Researcher: The target is a Flavobacteriales protein containing an Activator of Hsp90 ATPase homologue 1/2-like C-terminal domain.

Its sequence, possibly just one domain: MMLKRINNNSIMKESFEIKETFNAKPSEIYKAWLNSEKHAKMVDGEAECSSEEGASFTIWDGYIKGKNISLKPNEEIIQSWRTSEFNENDDDSKVIIRLKEVNDSTELTLIHSNIPEGQTQYKKGWEDHYFAPMREYFKK

The starting nanobody, numbered sequentially rather than by an antibody scheme: EVQLVESGGGLVQAGGSLRLFCAASGFTLRLFALAWLRQAPGKRREWVALINSKGKPYYADSVKDRFTISRDNAKNTVSLQMNSLKPEDTAIYFCARRFQMRPSLWGQGTQVTVSS

The two are predicted to dock like this:
Amino acid sequence: MMLKRINNNSIMKESFEIKETFNAKPSEIYKAWLNSEKHAKMVDGEAECSSEEGASFTIWDGYIKGKNISLKPNEEIIQSWRTSEFNENDDDSKVIIRLKEVNDSTELTLIHSNIPEGQTQYKKGWEDHYFAPMREYFKK
Amino acid sequence: EVQLVESGGGLVQAGGSLRLFCAASGFTLRLFALAWLRQAPGKRREWVALINSKGKPYYADSVKDRFTISRDNAKNTVSLQMNSLKPEDTAIYFCARRFQMRPSLWGQGTQVTVSS
């Protein structure tokens, strides 16, 4: 059991994909995700964000930290991502946000990979603390 | 009825020690991650330490090896032992319960002042 984990740590990492449709255009979601004031309103907490590749971001007083790895305006956001519950030697996880316009709405796909083994709380965390309040934020 | 109450703040000389307590009521502390955060005058609030529901502690780099977070499930409390205090540790210290990722409950804060 121990030897299996040592030999295949990357296979033991957590990952998931979730999707949600929001009543907003891709540009509105993209801008809000990368703007401190708008992001803070969406998640009802502190946010320090920017729309510059390579820039660092923090959410909820630094509980979440990361960097903007790759940005395709209105289409895709790729960020490194970690929480205060990552060990010092854990690599950052990766979050990919893909935005696809569907009529007057946007289908957001969130792919979260390279999460430390056993940290399974984030999928429901995204649903409850991001997607749910974002539905209200973008409600007409 | 669900609340967190911080205590143990005060004035201490640089190099001294102080122990903060966070008492929970109305819920079972054992099931949650708890964090200490602090806010110095004119600065943004920053996290200091976190202890997850399994009892594993995590620390900000600025306090690593000087502060120790621990939990006492029998007393439904979390504590923060702060050693080798510096003037830059002066702040209001807050206890927060986290639910999954988001802070779901905050205490009122306790003042720590470290004199030079």
């Amino acid at each position: 059991m121990m030897l299996k984990r040592i030999n295949n740590n990357s296979i033991m990492k957590e990952s998931f994909e979730i999707k949600e449709t929001f009543n907003a255009k891709p540009s509105e979601i993209y801008k809000a995700w990368l703007n401190s004031e708008k992001h803070a309103k969406m998640v009802d907490g502190e946010a320090e964000c920017s729309s510059e590749e390579g820039a660092s971001f923090t959410i909820w007083d630094g509980y979440i930290k990361g960097k903007n790895i790759s940005l395709k305006p209105n289409e895709e956001i790729i960020q490194s991502w970690r929480t205060s519950e990552f060990n010092e030697n854990d690599d950052d996880s990766k979050v990919i946000i893909r935005l696809k316009e569907v009529n007057d709405s946007t289908e957001l796909t969130l792919i979260h990979s390279n999460i430390p083994e056993g940290q399974t709380q984030y999928k429901k965390g995204w649903e409850d603390h991001y997607f749910a309040p974002m539905r209200e934020y973008f409600k007409k | 009825e669900v609340q967190l109450v911080e205590s143990g703040g005060g004035l201490v000389q640089a190099g001294g020690s102080l122990r903060l307590f966070c008492a929970a009521s109305g819920f079972t502390l054992r099931l949650f991650a708890l964090a200490w955060l602090r806010q110095a005058p004119g600065k943004r609030r920053e996290w200091v330490a976190l202890i997850n529901s399994k009892g594993k502690p995590y620390y900000a780099d600025s306090v690593k090896d000087r502060f120790t977070i621990s939990r006492d499930n029998a007393k439904n409390t979390v504590s923060l032992q702060m050693n080798s205090l510096k003037p830059e540790d002066t702040a209001i210290y807050f206890c927060a319960r986290r639910f999954q990722m988001r802070p779901s409950l905050w205490g009122q804060g306790t003042q720590v002042t470290v004199s030079s």

Where is the site?

Modeller: All structures and binding effects here are computed, not measured, and could be mistaken. The binder's CDR3 meets an aromatic patch including target W60, W81 and H129. CDR2 lies along the target's S84 to E88 loop, and framework arginines pair with target E46, E48 and D61.

Researcher: Is the L50V, R102F, P103R candidate worse at binding than the starting design?

Modeller: Yes, it is predicted to be far worse. Binder L50 rested on target Y63 and E85, while R102 and P103 both met target W60. The candidate cannot be placed reliably, so no new contacts explain the loss.

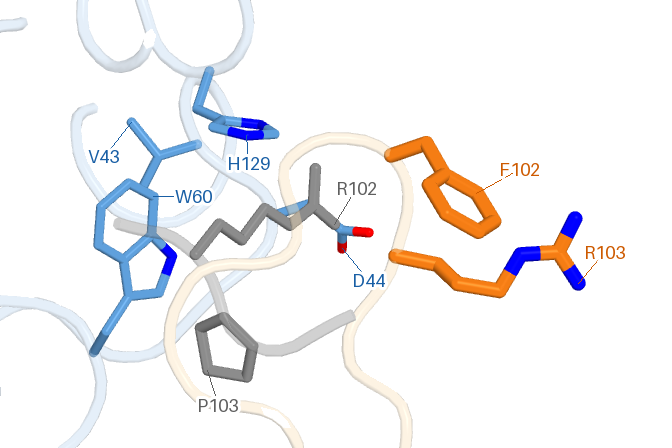
R102F and P103R, overlaid on the earlier pose, with old side chains gray, new ones orange, and target D44, W60 and H129 blue. Each close-up shows one of several predicted models, with close polar atoms joined by dashes; the text counts only contacts that most of the models share.

Researcher: Do A33V, Q100E and R102K raise, lower or preserve binding?

Modeller: They raise predicted binding, making this the running best. Binder K102 forms a salt bridge with target D44, whose backbone the arginine hydrogen-bonded. E100 keeps the bond to target H129 despite approaching acidic D128, and position 33 still grazes target E85. The salt bridge may help, but no swap is isolated.

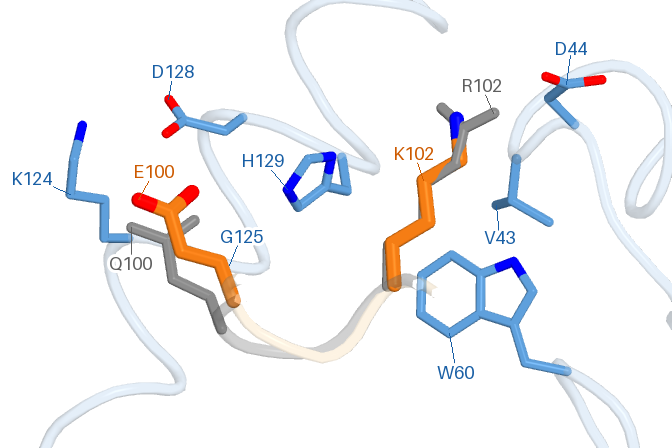
Q100E and R102K beside target D44, W60, D128 and H129.

Researcher: Would one anticipate R98V binding less well than the running best?

Modeller: No, better binding is predicted, and it is kept. Like the arginine, this CDR3 valine leans on target Y63, which binder W47 now reaches too. A compact nonpolar side chain probably suits that ring better than a long, charged one.

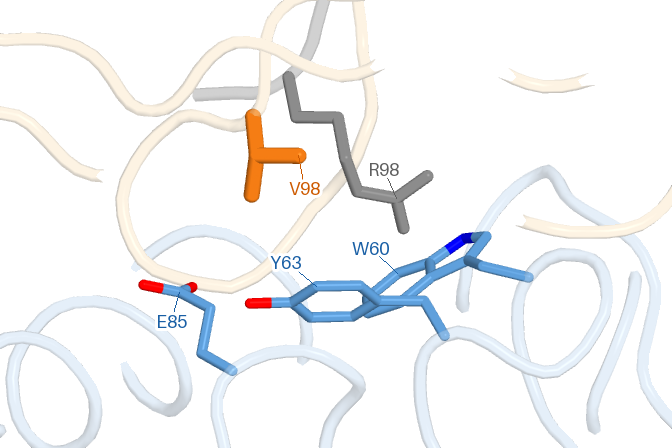
R98V near target W60, Y63 and E85.

Researcher: Do K56R and Y58N give better affinity?

Modeller: No, predicted affinity is about equal, so neither is adopted. Binder N58 trades tyrosine's packing on target E85 and F86 for additional hydrogen bonds to that loop's backbone, plausibly an even exchange. Position 56 only brushes target N87 either way.

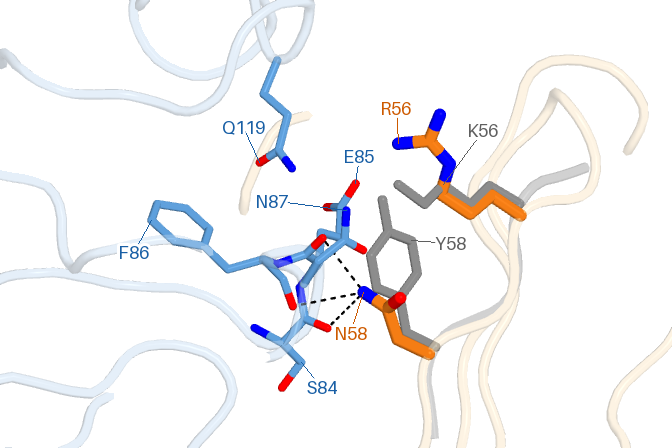
Y58N and K56R along target S84 to N87.

Researcher: Is the M101I, K102S candidate worse than the running best?

Modeller: Yes, far worse in the prediction. Binder M101 nestles among target W60, W81, Y122, W126 and Y130; branched isoleucine gains target I64 and H129 but misses both tyrosines. S102 loses lysine's hydrogen bond to the target's V43 backbone. Both replacements may be too short.

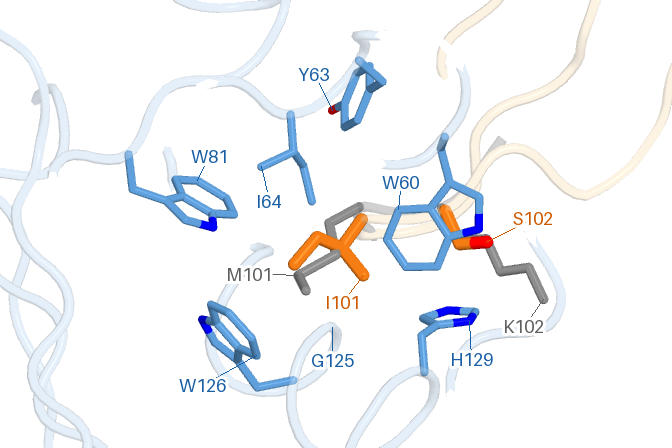
M101I and K102S among target W60, W81, W126 and H129.

Researcher: Do F99I and E100L raise, lower or preserve binding?

Modeller: They lower modelled binding. Binder I99 gains a backbone hydrogen bond to target H129, but L100 loses glutamate's bond to that histidine and lies against target Q121 and K124. Binder M101 also loses target W60. Removing the polar side chain may be part of the cost.

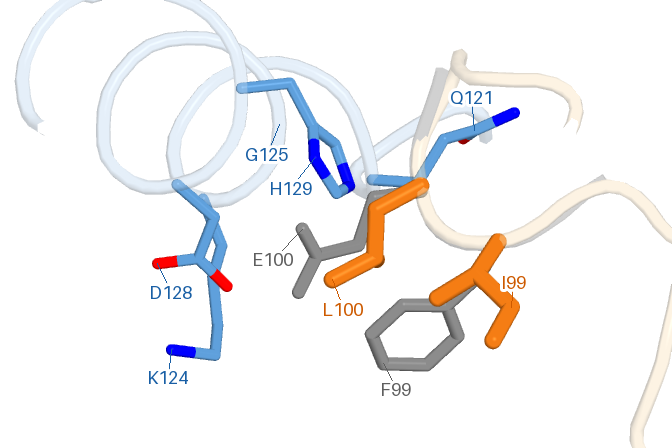
E100L and F99I beside target Q121, K124 and H129.

Researcher: Would one anticipate weaker binding with L50N and K102A?

Modeller: Yes, much weaker binding is expected. Binder N50 keeps leucine's contact with target S84 but loses E85. A102 cannot make lysine's bond to the target's V43 backbone, and binder M101 loses target W60. Either swap could be responsible.

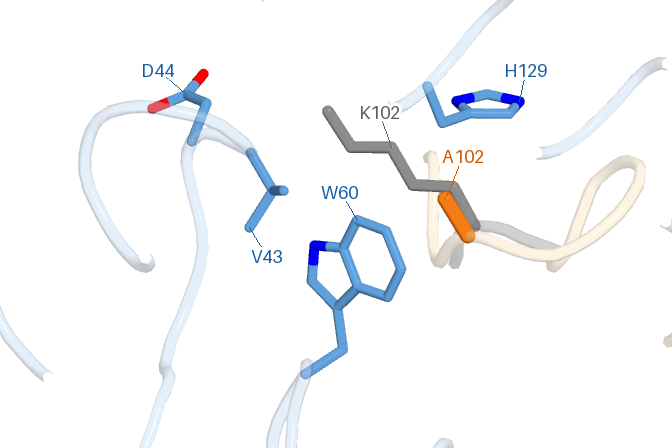
K102A near target V43, D44, W60 and H129.

Researcher: Do L50W and K102T improve affinity?

Modeller: No, computed affinity is far poorer, and no dependable binding arrangement emerges. Tryptophan might crowd target S84 and E85, where leucine sat, and threonine might not reach target V43, but that is conjecture.

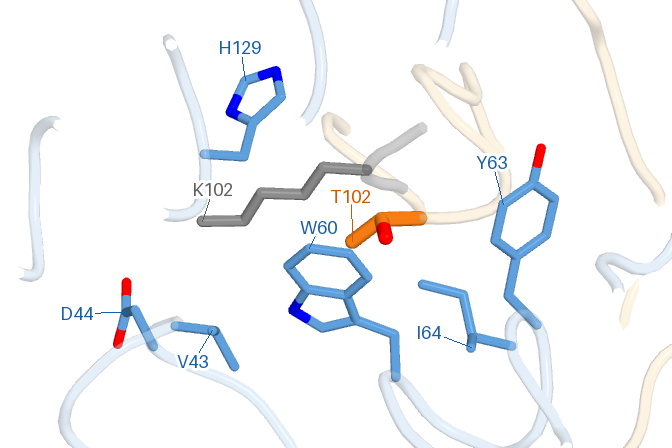
K102T, overlaid on the earlier pose, near target V43, W60 and H129.

Researcher: Is the K56S, V98I, M101F candidate worse at binding?

Modeller: Yes, it is predicted to be worse. Binder S56 drops a faint contact with target N87, I98 stays on target Y63, and F101 keeps methionine's partners while adding target I64 and H129. These contacts don't explain the decline, though a rigid ring may fit less comfortably than flexible methionine.

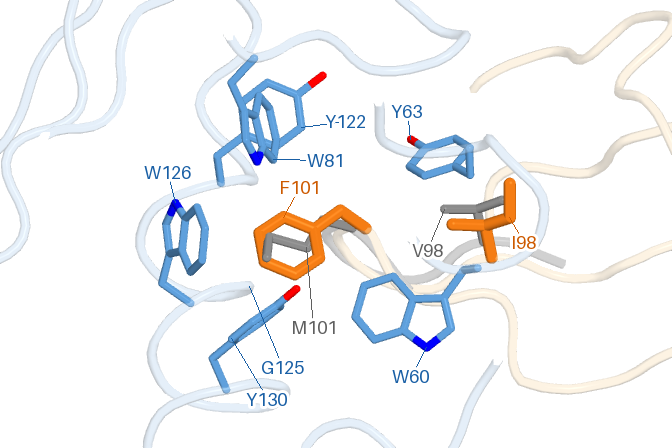
M101F and V98I among target W60, Y63, W81 and Y130.

Researcher: Does E100A raise, lower or preserve binding?

Modeller: It lowers predicted binding. Alanine still touches target K124 and bonds to H129 through its own backbone, but loses glutamate's packing against target G125, D128 and H129. This lone swap suggests the longer side chain is useful despite the like charge nearby.

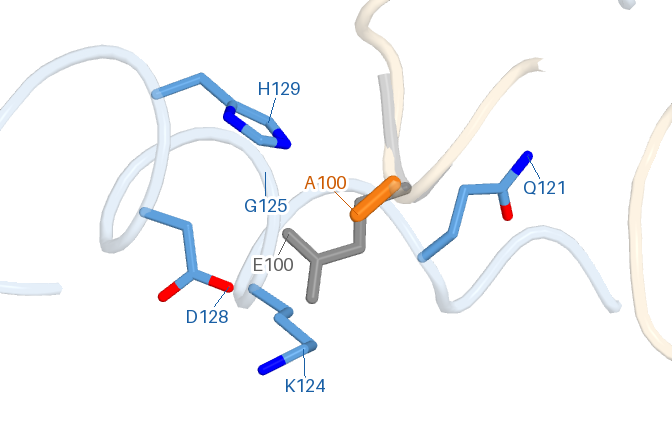
E100A beside target K124, G125, D128 and H129.

Researcher: Would one anticipate V33N, Y58Q and P103D weakening binding?

Modeller: Yes, far weaker binding is expected, with no trustworthy placement. Binder V33 and Y58 lay against target E85, and P103 against target W60. Polar replacements may spoil that packing, but their effects cannot be separated.

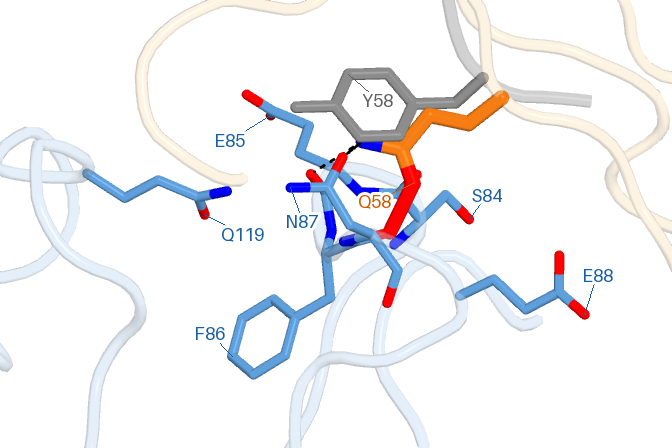
Y58Q along target S84 to E88.

Researcher: Does F32Y give better affinity than the running best has?

Modeller: No, modelled affinity is about equal, and phenylalanine stays. Neither ring at this CDR1 position makes a lasting target contact, so the added hydroxyl probably has little to engage.

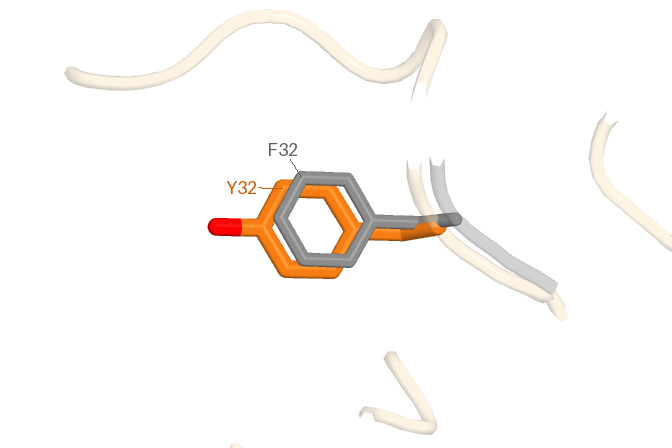
F32Y, with no target residue close enough to draw.

Researcher: Is the K56R, S104D candidate worse at binding?

Modeller: No, it is predicted to be better and becomes the running best. Binder R56 hydrogen-bonds to target N87, which lysine only skimmed. Position 104 makes no steady contact before or after, yet binder M101 gains target H129 and K102 gains a salt bridge with target D44. K56R brought no gain alongside Y58N, so S104D may contribute indirectly.

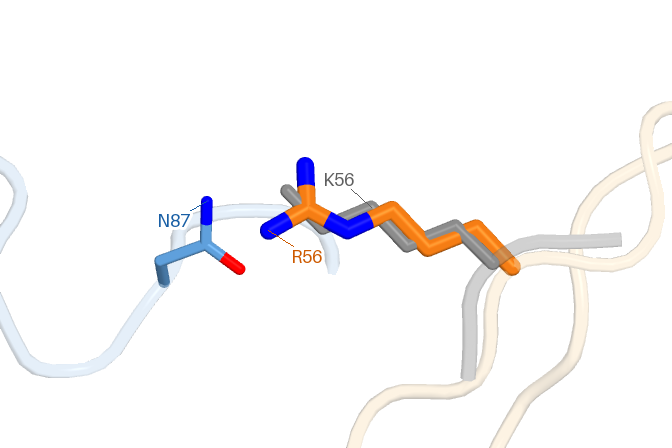
K56R beside target N87.

Researcher: Do L29S and Y58N raise, lower or preserve binding?

Modeller: They raise computed binding, and both carry forward. Tyrosine bonded to the target's E85 backbone; binder N58 still touches that residue but bonds to target N87 and the F86 backbone. Position 29 stays off the interface, and binder K102 loses its salt bridge. Since the earlier Y58N candidate was neutral, the gain may depend on L29S or the changed background.

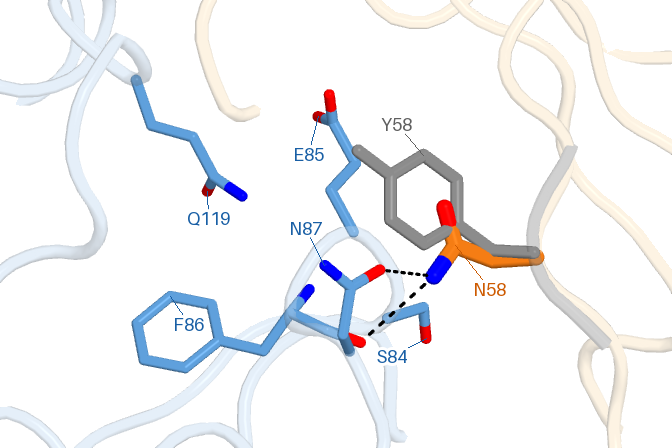
Y58N along target S84 to N87.

Researcher: Would one anticipate the L50D, N52T, N58K candidate binding less well?

Modeller: Yes, much weaker binding is predicted. Binder D50 replaces leucine's packing on target Y63 and S84 with a hydrogen bond to S84, perhaps putting its charge uncomfortably near target E85. K58 keeps the bond to target F86 but loses E85 and N87. Position 52 has no steady partner either way.

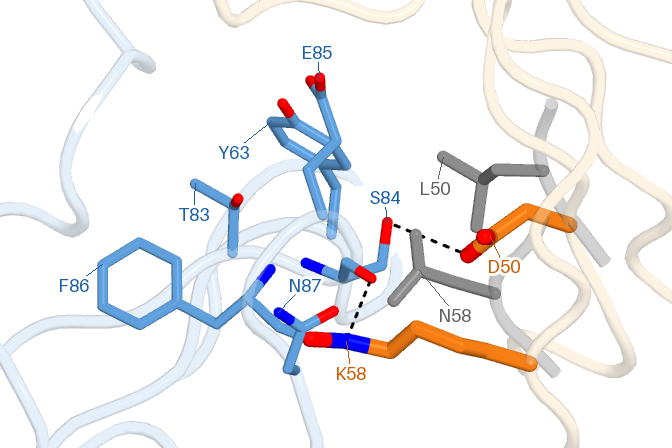
N58K and L50D near target Y63, S84, F86 and N87.

Researcher: Do L50I and P103A give better affinity?

Modeller: No, predicted affinity is poorer. Binder I50 exchanges target Y63 for E85, and A103 gives up proline's contact with target W60. Binder W47 and N58 also lose hydrogen bonds to the target's backbone, suggesting that modest shape changes can unsettle neighbours.

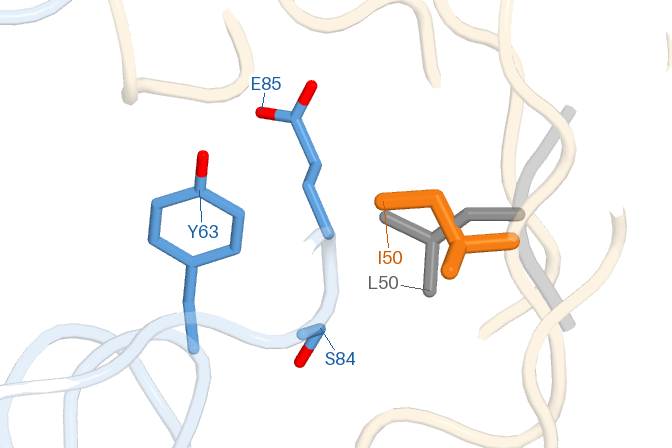
L50I beside target Y63, S84 and E85.

Researcher: Is V33Q worse at binding than the running best?

Modeller: Yes, it is modelled as far worse, although glutamine keeps valine's packing on target E85 and adds hydrogen bonds to target Y63 and E85. Binder N58 loses target E85, and M101 loses target H129. The longer chain may nudge them aside, and its bonds may not repay the cost of shedding water.

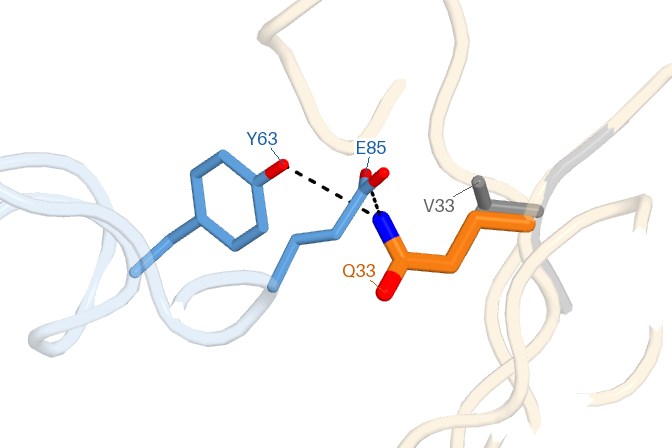
V33Q beside target Y63 and E85.

Researcher: Do L50Y and N58H raise, lower or preserve binding?

Modeller: They sharply lower predicted binding. Binder Y50 keeps target S84 but loses Y63. H58 forfeits asparagine's bonds to target F86 and N87, merely grazing E88. The rings may be too bulky here.

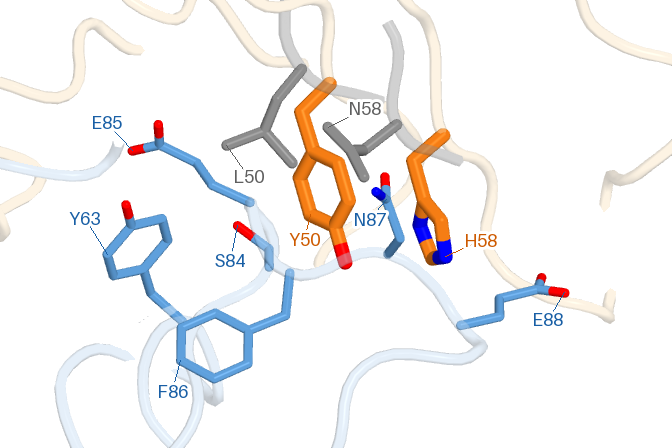
N58H and L50Y near target Y63 and S84 to E88.

Researcher: Which design is best overall?

Modeller: The one carrying L29S, A33V, K56R, Y58N, R98V, Q100E, R102K and S104D. It is predicted to bind far better than the start, with a confidently modelled interface.

Its sequence: EVQLVESGGGLVQAGGSLRLFCAASGFTSRLFVLAWLRQAPGKRREWVALINSKGRPNYADSVKDRFTISRDNAKNTVSLQMNSLKPEDTAIYFCARVFEMKPDLWGQGTQVTVSS

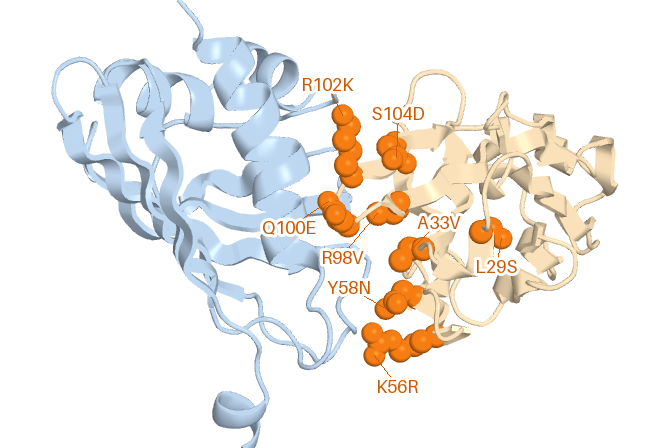
The final complex, with the target pale blue, the binder pale orange and side chains changed from the start as orange spheres.

Researcher: What does this target want from a binder?

Modeller: The predictions favor a CDR3 fitted to the aromatic patch: compact V98 on target Y63, flexible M101 among the rings, and P103 on target W60. They also favor long polar side chains, with E100 reaching target H129 and K102 reaching target V43 or D44.

Along the target's S84 to E88 loop, they favor modest nonpolar side chains at binder V33 and L50, and hydrogen-bonding N58, though tyrosine also serves there. In the unaltered framework, W47 lies against target D61 to Y63, while R44, R45 and K64 pair with acidic target residues.

They argue against glutamine at binder position 33 and alanine at 100. Replacing L50, M101 or P103, or shortening K102, also fares poorly, though always alongside other swaps, so individual blame is uncertain. Extra contacts alone do not ensure better predicted binding.